Nanobody mutations against a Pseudonocardiaceae DUF7296 domain-containing protein

The target, possibly one domain of the full protein: MKFYEFRQTNTGGRFVFDRARGITKHVVIEATSAEEANRRASEIGLNFDDADTCCGERWQLAEDFDGCGGYDVPTVEDGSTPAEELVPEVGYLELEGPHVYVHHANGVIAGYADPGPTA

The starting nanobody: QVQLVESGGGLVQAGGSLRLSCAASGFTYPVWRMEWYRQAPGKEREGLEYIDNEGHGTRYADSVKGRFTISRDNAKNTVYLQMNSLKPEDTAVYYCNVEVRISSTFVLLYWGQGTQVTVSA

The target site includes helical Arg19, Ala20, Arg21 and Glu84, strand residues Tyr101 and Gly107 to Tyr112, and loop residues Pro88, Pro98, Ala113 and Asp114. Numbering is sequential along each chain, rather than by an antibody scheme. All structures and outcomes here are computed, not measured.

Each trial mutates the template, the best nanobody so far, in CDR3 unless stated otherwise. The starting template has no reliable placement on the target, so its contacts are unknown.

Problem 1. E99V/S104G/L109V removes a charge and shortens two other side chains. What happens?

Solution. The predicted effect is negative. The nanobody remains unplaced, so no contacts explain why.

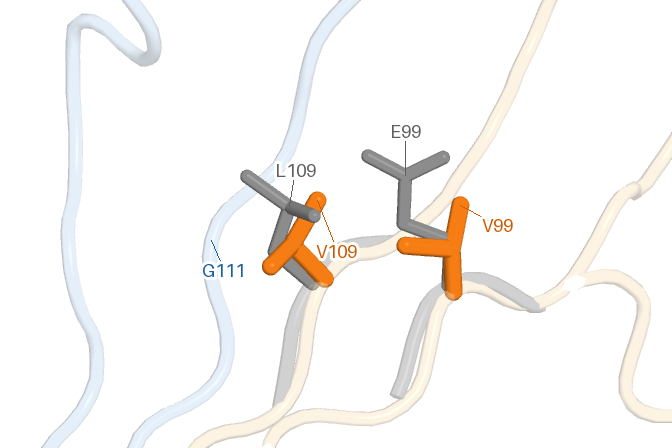
L109V and E99V near target Gly111, with the old binder laid onto the new pose, old side chains gray, new ones orange and target residues blue. In every panel, a dashed line is a polar contact in that particular model; the text counts only contacts that most of the models share.

Problem 2. How does T105E/V107T/L108M, a more polar combination, fare?

Solution. It comes out behind in the prediction, again without a dependable pose to interpret.

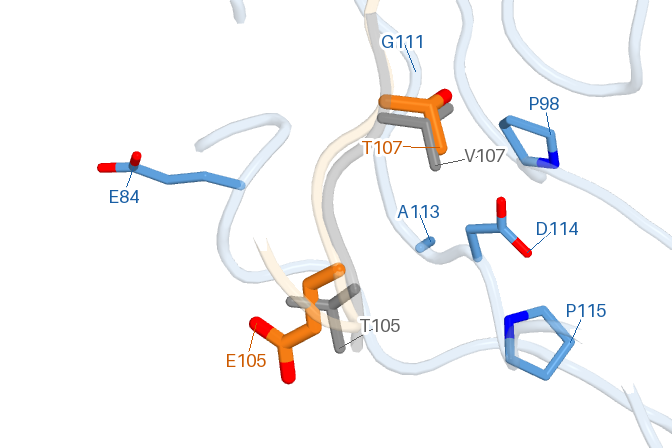
T105E and V107T near target Glu84, Pro98, Gly111 and Asp114.

Problem 3. What do two flexible methionines do, in E99M/L109M?

Solution. They are predicted to be deleterious, and the placement stays uncertain.

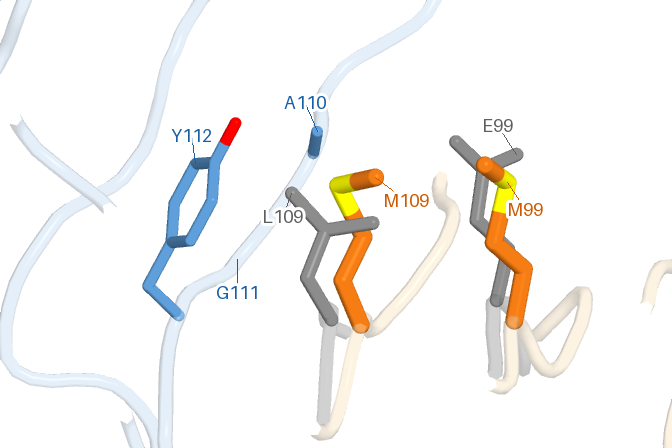
L109M and E99M near target Ala110, Gly111 and Tyr112, with the old binder laid onto the new pose.

Problem 4. Y50G/Y110I removes two aromatic rings, the first in CDR2. What follows?

Solution. The predicted effect is positive, and this becomes the template. A credible pose appears, although neither new residue touches the target consistently. Losing a bulky ring may let CDR3 settle against the target.

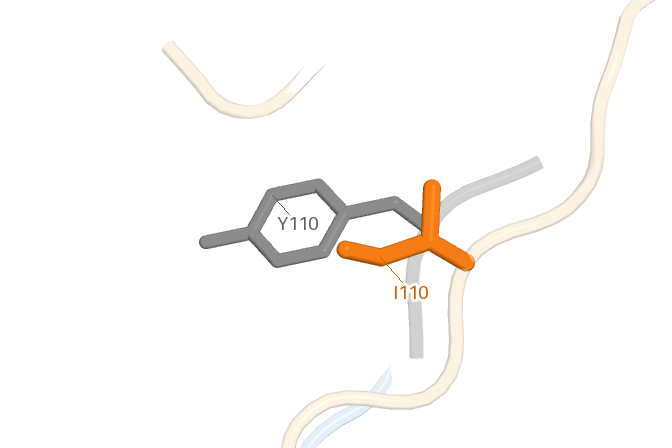
Y110I, with no target residue close enough to draw.

Problem 5. Binder Ser104 makes a backbone hydrogen bond with target Gly116, and binder Phe106 rests on target Ala110 and Tyr112. What does S104N/F106R do?

Solution. It is predicted to be neutral, so the template stays. Asn104 trades the bond for packing on target Pro115. Arg106 leaves target Ala110 but packs on and hydrogen-bonds to Tyr112, and binder Leu109 reaches target Arg19. Gains and losses may cancel.

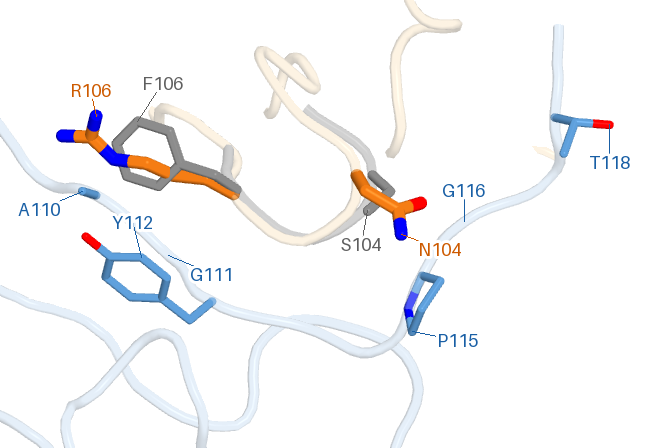
F106R and S104N near target Ala110, Tyr112, Pro115 and Gly116.

Problem 6. Binder Phe106 and Leu108 both lie against target Ala110. Does F106Y/L108V matter?

Solution. The prediction is essentially unchanged, as is the template. Tyr106 keeps the ring's contacts, while the shorter Val108 only grazes target residues 108 to 110, a loss apparently tolerated here.

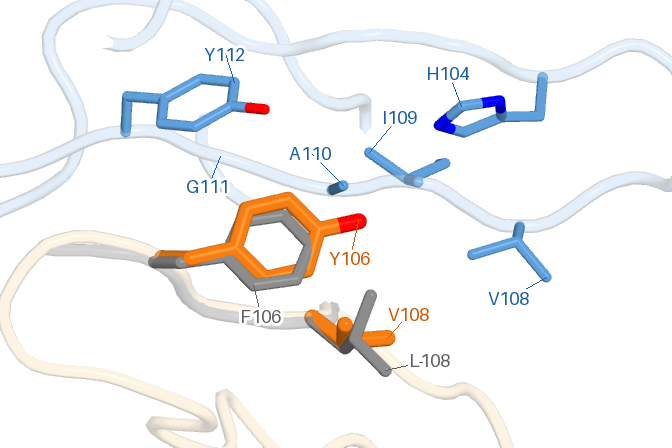
F106Y and L108V near target Val108, Ala110 and Tyr112.

Problem 7. Binder Ser103 has no lasting contact, while Ser104 bonds to target Gly116. What about S103D/S104H?

Solution. The pair comes out behind in the prediction. Asp103 finds no partner, and His104 merely brushes target Ala113 and Pro115. The Gly116 bond disappears, as does one from binder Glu99 to target Tyr101, probably with too little in return.

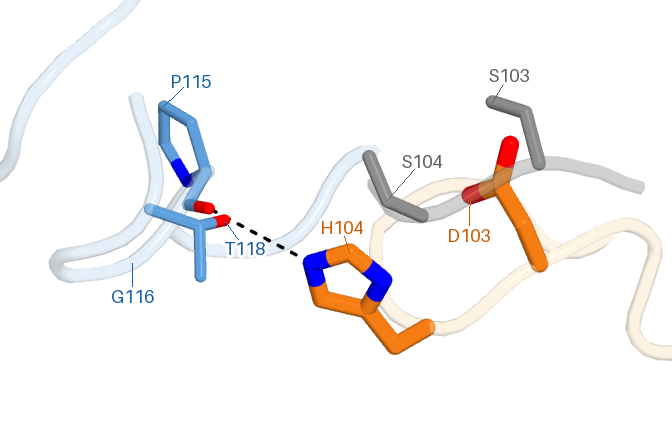
S104H and S103D near target Pro115, Gly116 and Thr118.

Problem 8. Binder Arg101 skims target Asp114, Gly116 and Pro117. Binder Leu109 packs on target Tyr101 and Ile109, pairing backbones with the latter. How does R101Y/L109I fare?

Solution. The predicted effect is negative, and the pose becomes unreliable. Either the lost charge or isoleucine's branch close to the backbone could be responsible.

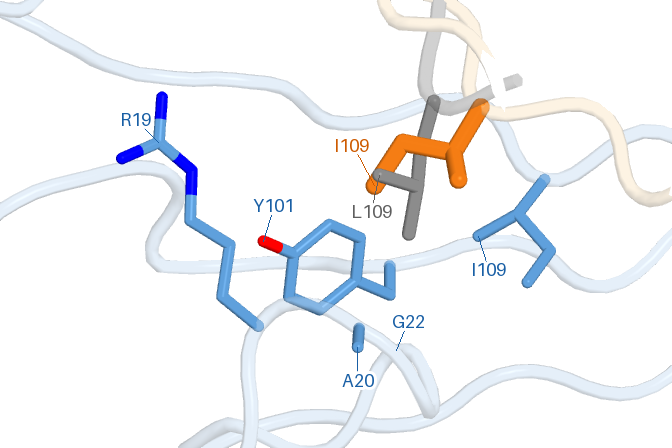
L109I near target Arg19, Tyr101 and Ile109.

Problem 9. N97M/S104N/V107L changes binder Asn97, which lacks a stable contact, Ser104, bonded to target Gly116, and Val107, which packs on target Gly111 and bonds to its backbone. What results?

Solution. The set is predicted to be neutral and is not kept. Met97 meets target Arg19, Asn104 touches Pro115 and bonds to Gly116, and Leu107 reaches Pro98 while keeping its backbone bond. Binder Glu44 gains a salt bridge with target Arg21, but binder Trp111 loses its hydrogen bond to target Ala20. The added contacts bring no clear advantage.

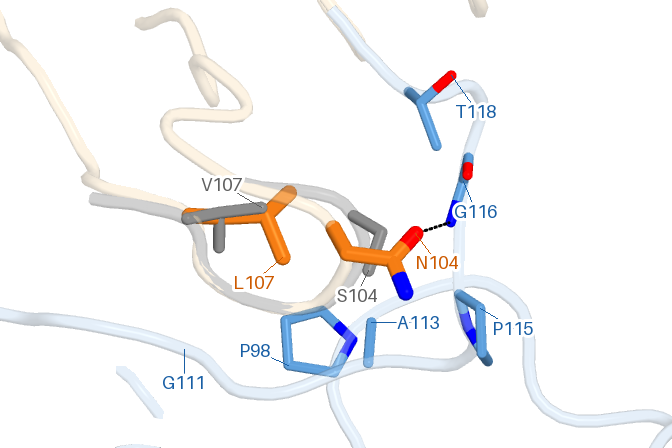
V107L and S104N near target Pro98, Gly111, Pro115 and Gly116.

Problem 10. Binder Thr105 bonds to the backbone of target Ala113 and packs on Pro115. What if T105S/F106Y/L109I alters it together with the residues lying on target Tyr112 and Tyr101?

Solution. The predicted effect is strongly negative, and no trustworthy pose remains. Since F106Y was tolerated in trial 6, suspicion falls on the other two mutations.

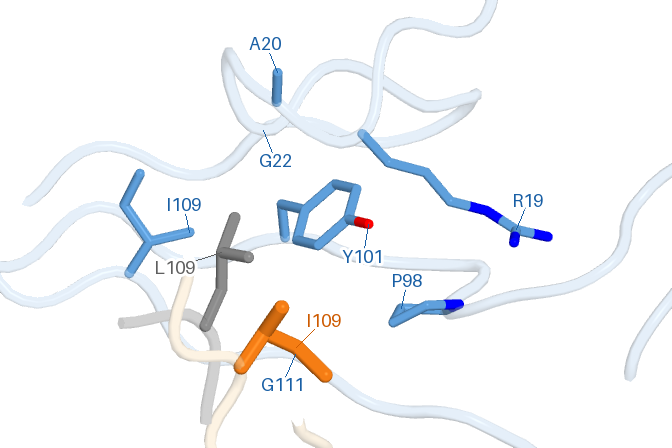
L109I near target Arg19, Pro98, Tyr101 and Ile109.

Problem 11. N97M/F106R/V107L recombines earlier mutations, at uncontacted binder Asn97, Phe106 on target Ala110 and Tyr112, and Val107 on target Gly111. What happens?

Solution. It comes out ahead in the prediction and becomes the template. Met97 packs on target Arg19, Arg106 on Tyr112, and Leu107 retains the Gly111 backbone bond. Binder Tyr29 gains target Thr118, while binder Trp111 loses its Ala20 bond. Each mutation was previously in a neutral set with S104N, so the combination, or retaining Ser104, may matter.

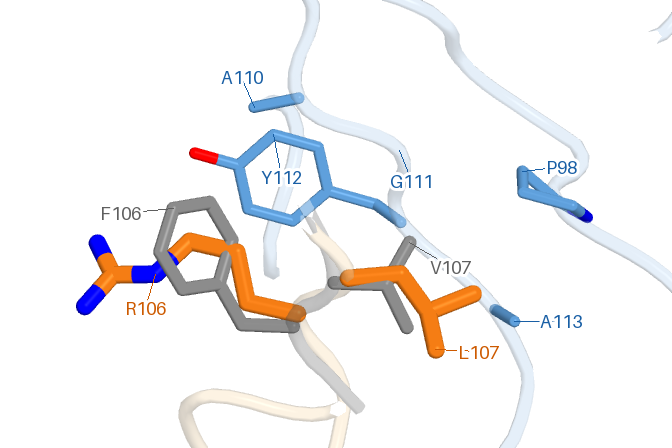
V107L and F106R near target Pro98, Gly111 and Tyr112.

Problem 12. Binder leucines 107, 108 and 109 run along target Gly111, Ala110 and Ile109 respectively. What does L107G/L108I/L109H do?

Solution. It is predicted to be highly deleterious, leaving the placement uncertain. Flexible glycine and polar histidine plausibly undermine a strand pairing supported by nonpolar packing.

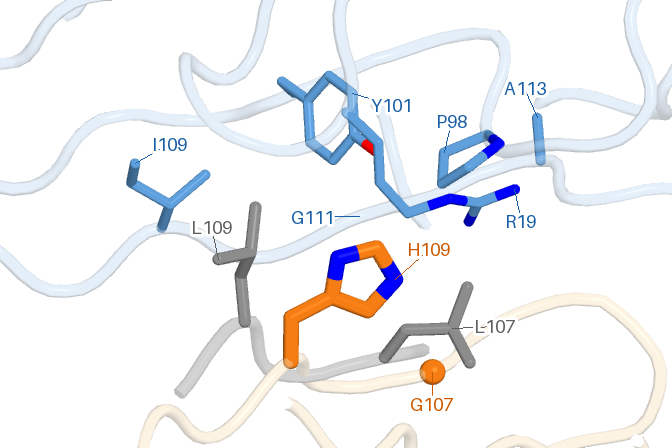
L109H and L107G near target Pro98, Tyr101, Ile109 and Gly111.

Problem 13. In CDR1, binder Thr28 has no regular contact and Tyr29 touches target Thr118. In CDR3, Thr105 meets target Ala113 and Pro115. How does T28V/Y29W/T105S fare?

Solution. It falls behind in the prediction. Val28 adds no contact, Trp29 hardly reaches Thr118, and Ser105 keeps the backbone bond but loses Pro115. These losses may outweigh new packing by binder Glu99 on target Pro98 and binder Leu107 on target Gly111.

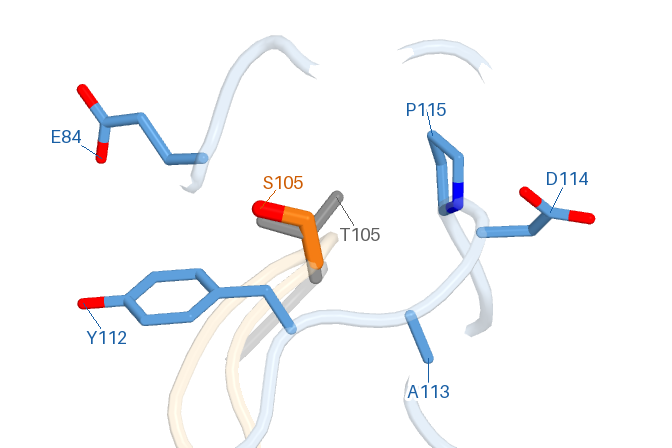
T105S near target Ala113, Asp114 and Pro115.

Problem 14. Neither binder Val100 nor Ile102 touches the target consistently. What does V100A/I102P do?

Solution. The predicted effect is strongly positive, making this the template. Both positions still lack stable contacts, but the pose shifts. Binder Arg101 forms a salt bridge with target Asp114, and binder Thr105 gains packing on target Pro88 and a backbone bond to Asp114. Binder Tyr29 leaves target Thr118, and binder Arg33 and Met97 stop packing on target Arg19. Proline's rigidity and alanine's small size may together favor a better-fitting loop.

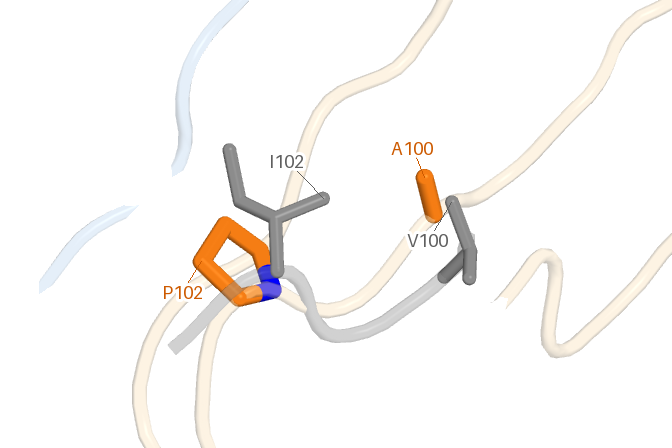
V100A and I102P, with no target residue close enough to draw.

Problem 15. Binder Leu107 now covers target Pro98 and Gly111, while Leu109 lies on target Tyr101 and Ile109. What about L107D/L109Y?

Solution. The pair comes out far behind in the prediction, with no dependable pose. Burying a charge against nonpolar surface is probably costly, and tyrosine may be too bulky.

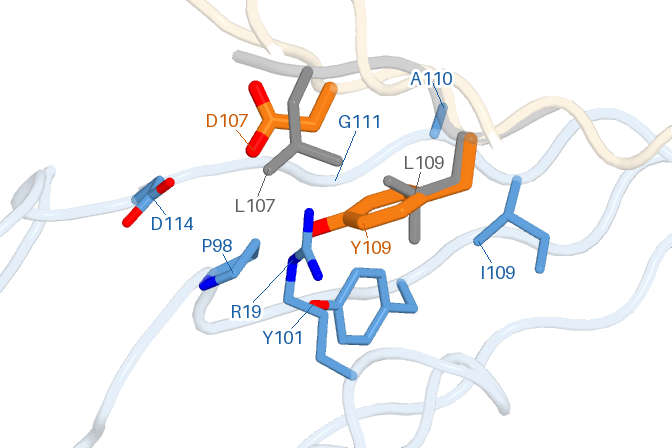
L107D and L109Y near target Pro98, Tyr101, Ile109 and Gly111, with the variant laid onto the earlier pose.

Problem 16. Binder Glu99 forms a salt bridge with target Arg19. Binder Arg106 packs on target Glu84 and Tyr112 and bonds to the Glu84 backbone, while binder Leu108 covers target Val108 and Ala110. What does E99L/R106Y/L108V do?

Solution. It is predicted to be deleterious. Leu99 merely packs on Arg19, Tyr106 exchanges Glu84 for Ala110, and Val108 makes only glancing contact. Binder Trp111 regains its Ala20 bond, but binder Leu107 loses packing on target Gly111. The missing polar interactions are a likely cost.

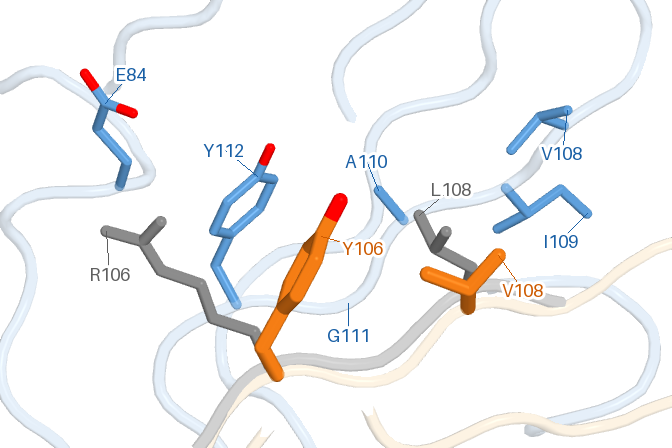
R106Y and L108V near target Glu84, Val108, Ala110 and Tyr112.

Problem 17. Binder Arg101 pairs with target Asp114, which binder Ser104 just brushes. How does R101K/S104P fare?

Solution. The predicted effect is strongly negative. The pose shifts, Lys101 holds no contact, and Pro104 only grazes target Pro115. Binder Thr105 loses target Pro88 and its Asp114 bond. Lysine may not replace arginine's forked head, or this proline may distort the loop.

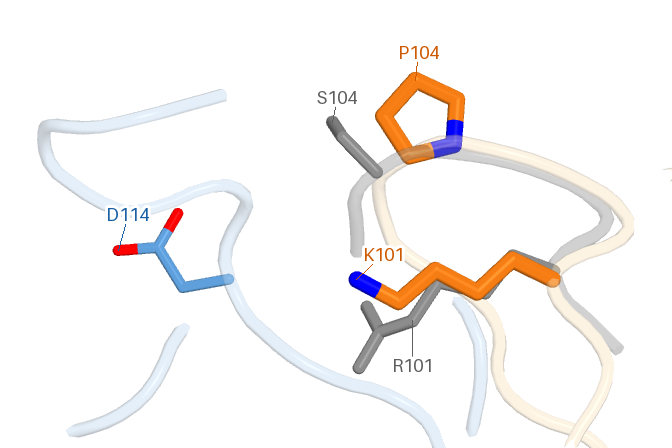
R101K and S104P near target Asp114.

Problem 18. Binder Thr105 meets target Pro88, Ala113 and Asp114, Leu107 covers target Pro98 and Gly111, and Leu109 covers target Tyr101 and Ile109. What does T105S/L107Y/L109I do?

Solution. It comes out far behind in the prediction. Tyr107 and the new Ile109 retain their contacts, the latter adding target Arg19, but Ser105 keeps only the Ala113 bond. Salt bridges from binder Glu44 to target Arg21 and binder Arg101 to target Asp114 vanish, suggesting that the damage lies around the strand pairing rather than within it.

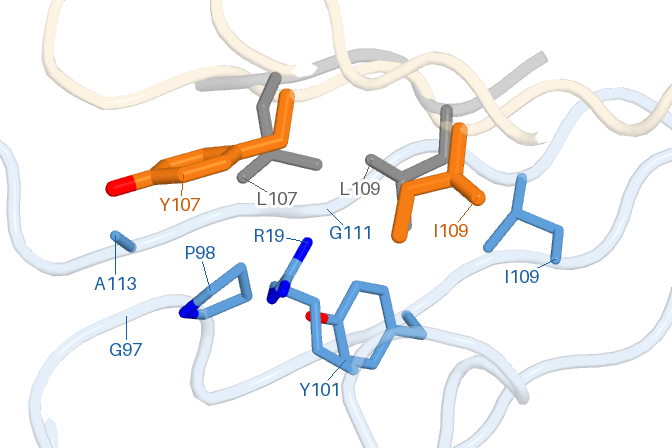
L107Y and L109I near target Arg19, Pro98, Tyr101 and Gly111.

Problem 19. Binder Ser104 lightly touches target Asp114, and Leu107 rests on target Pro98 and Gly111. Does S104A/L107I matter?

Solution. The predicted effect is negative. Ala104 has no stable contact, and Ile107 keeps its backbone bond but packs only on Pro98. Binder Thr105 trades target Pro88 and its Asp114 bond for packing on Asp114 and Pro115. Binder Arg101 also loses its salt bridge, so these small changes seem to disturb the loop's fit.

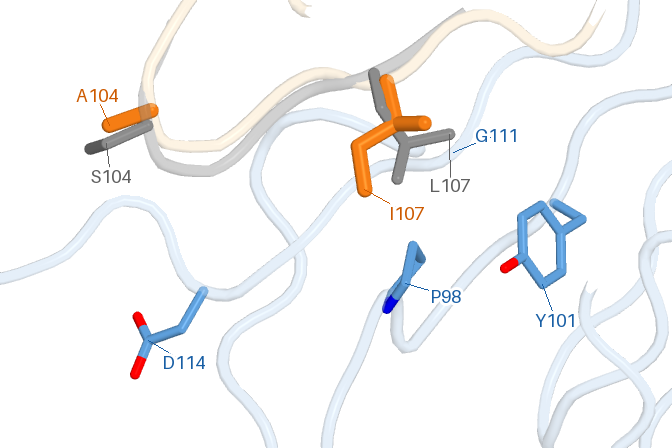
L107I and S104A near target Pro98, Gly111 and Asp114.

The best design comes from trial 14 and carries Y50G/N97M/V100A/I102P/F106R/V107L/Y110I. It is far ahead of the start in the prediction, with a confidently modelled interface.

Its sequence: QVQLVESGGGLVQAGGSLRLSCAASGFTYPVWRMEWYRQAPGKEREGLEGIDNEGHGTRYADSVKGRFTISRDNAKNTVYLQMNSLKPEDTAVYYCMVEARPSSTRLLLIWGQGTQVTVSA

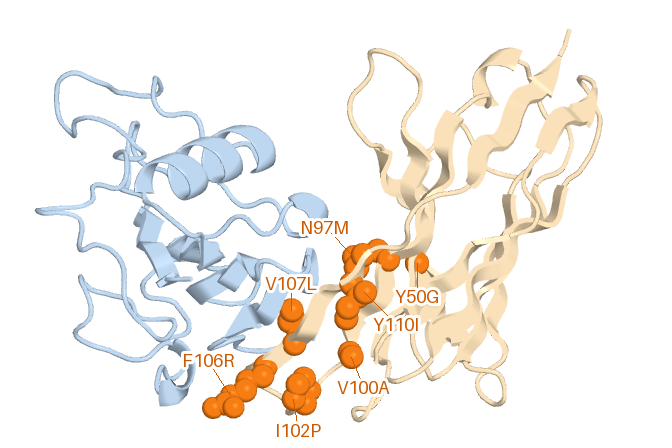
The whole final complex, target pale blue and binder pale orange, with side chains that differ from the start as orange spheres.

The predictions favor a CDR3 that pairs with the target backbone, through binder Leu109, Leu107 and Thr105 against target Ile109, Gly111, Ala113 and Asp114. Leucines suit binder positions 107 to 109, covering target Pro98, Tyr101 and residues 108 to 111. Binder Ile110 adds packing on target Val108, Thr105 on Pro88, and framework Tyr37 and Trp111 on Ala20.

Around this core, the predictions favor complementary charges: binder Glu35 and Glu99 for target Arg19, binder Glu44 for target Arg21, and binder Arg101 for target Asp114. Binder Arg106 spans target Glu84 and Tyr112, while binder Arg33 remains close to the like-charged target Arg19. Residues without direct contacts also appear to matter, with binder Gly50, Ala100 and Pro102 all arriving in beneficial pairs.

The predictions argue against replacing binder Leu109 or Arg101, shortening Thr105 to serine, or putting glycine or aspartate at binder position 107. Each was tried only alongside other mutations, so these warnings remain inferences.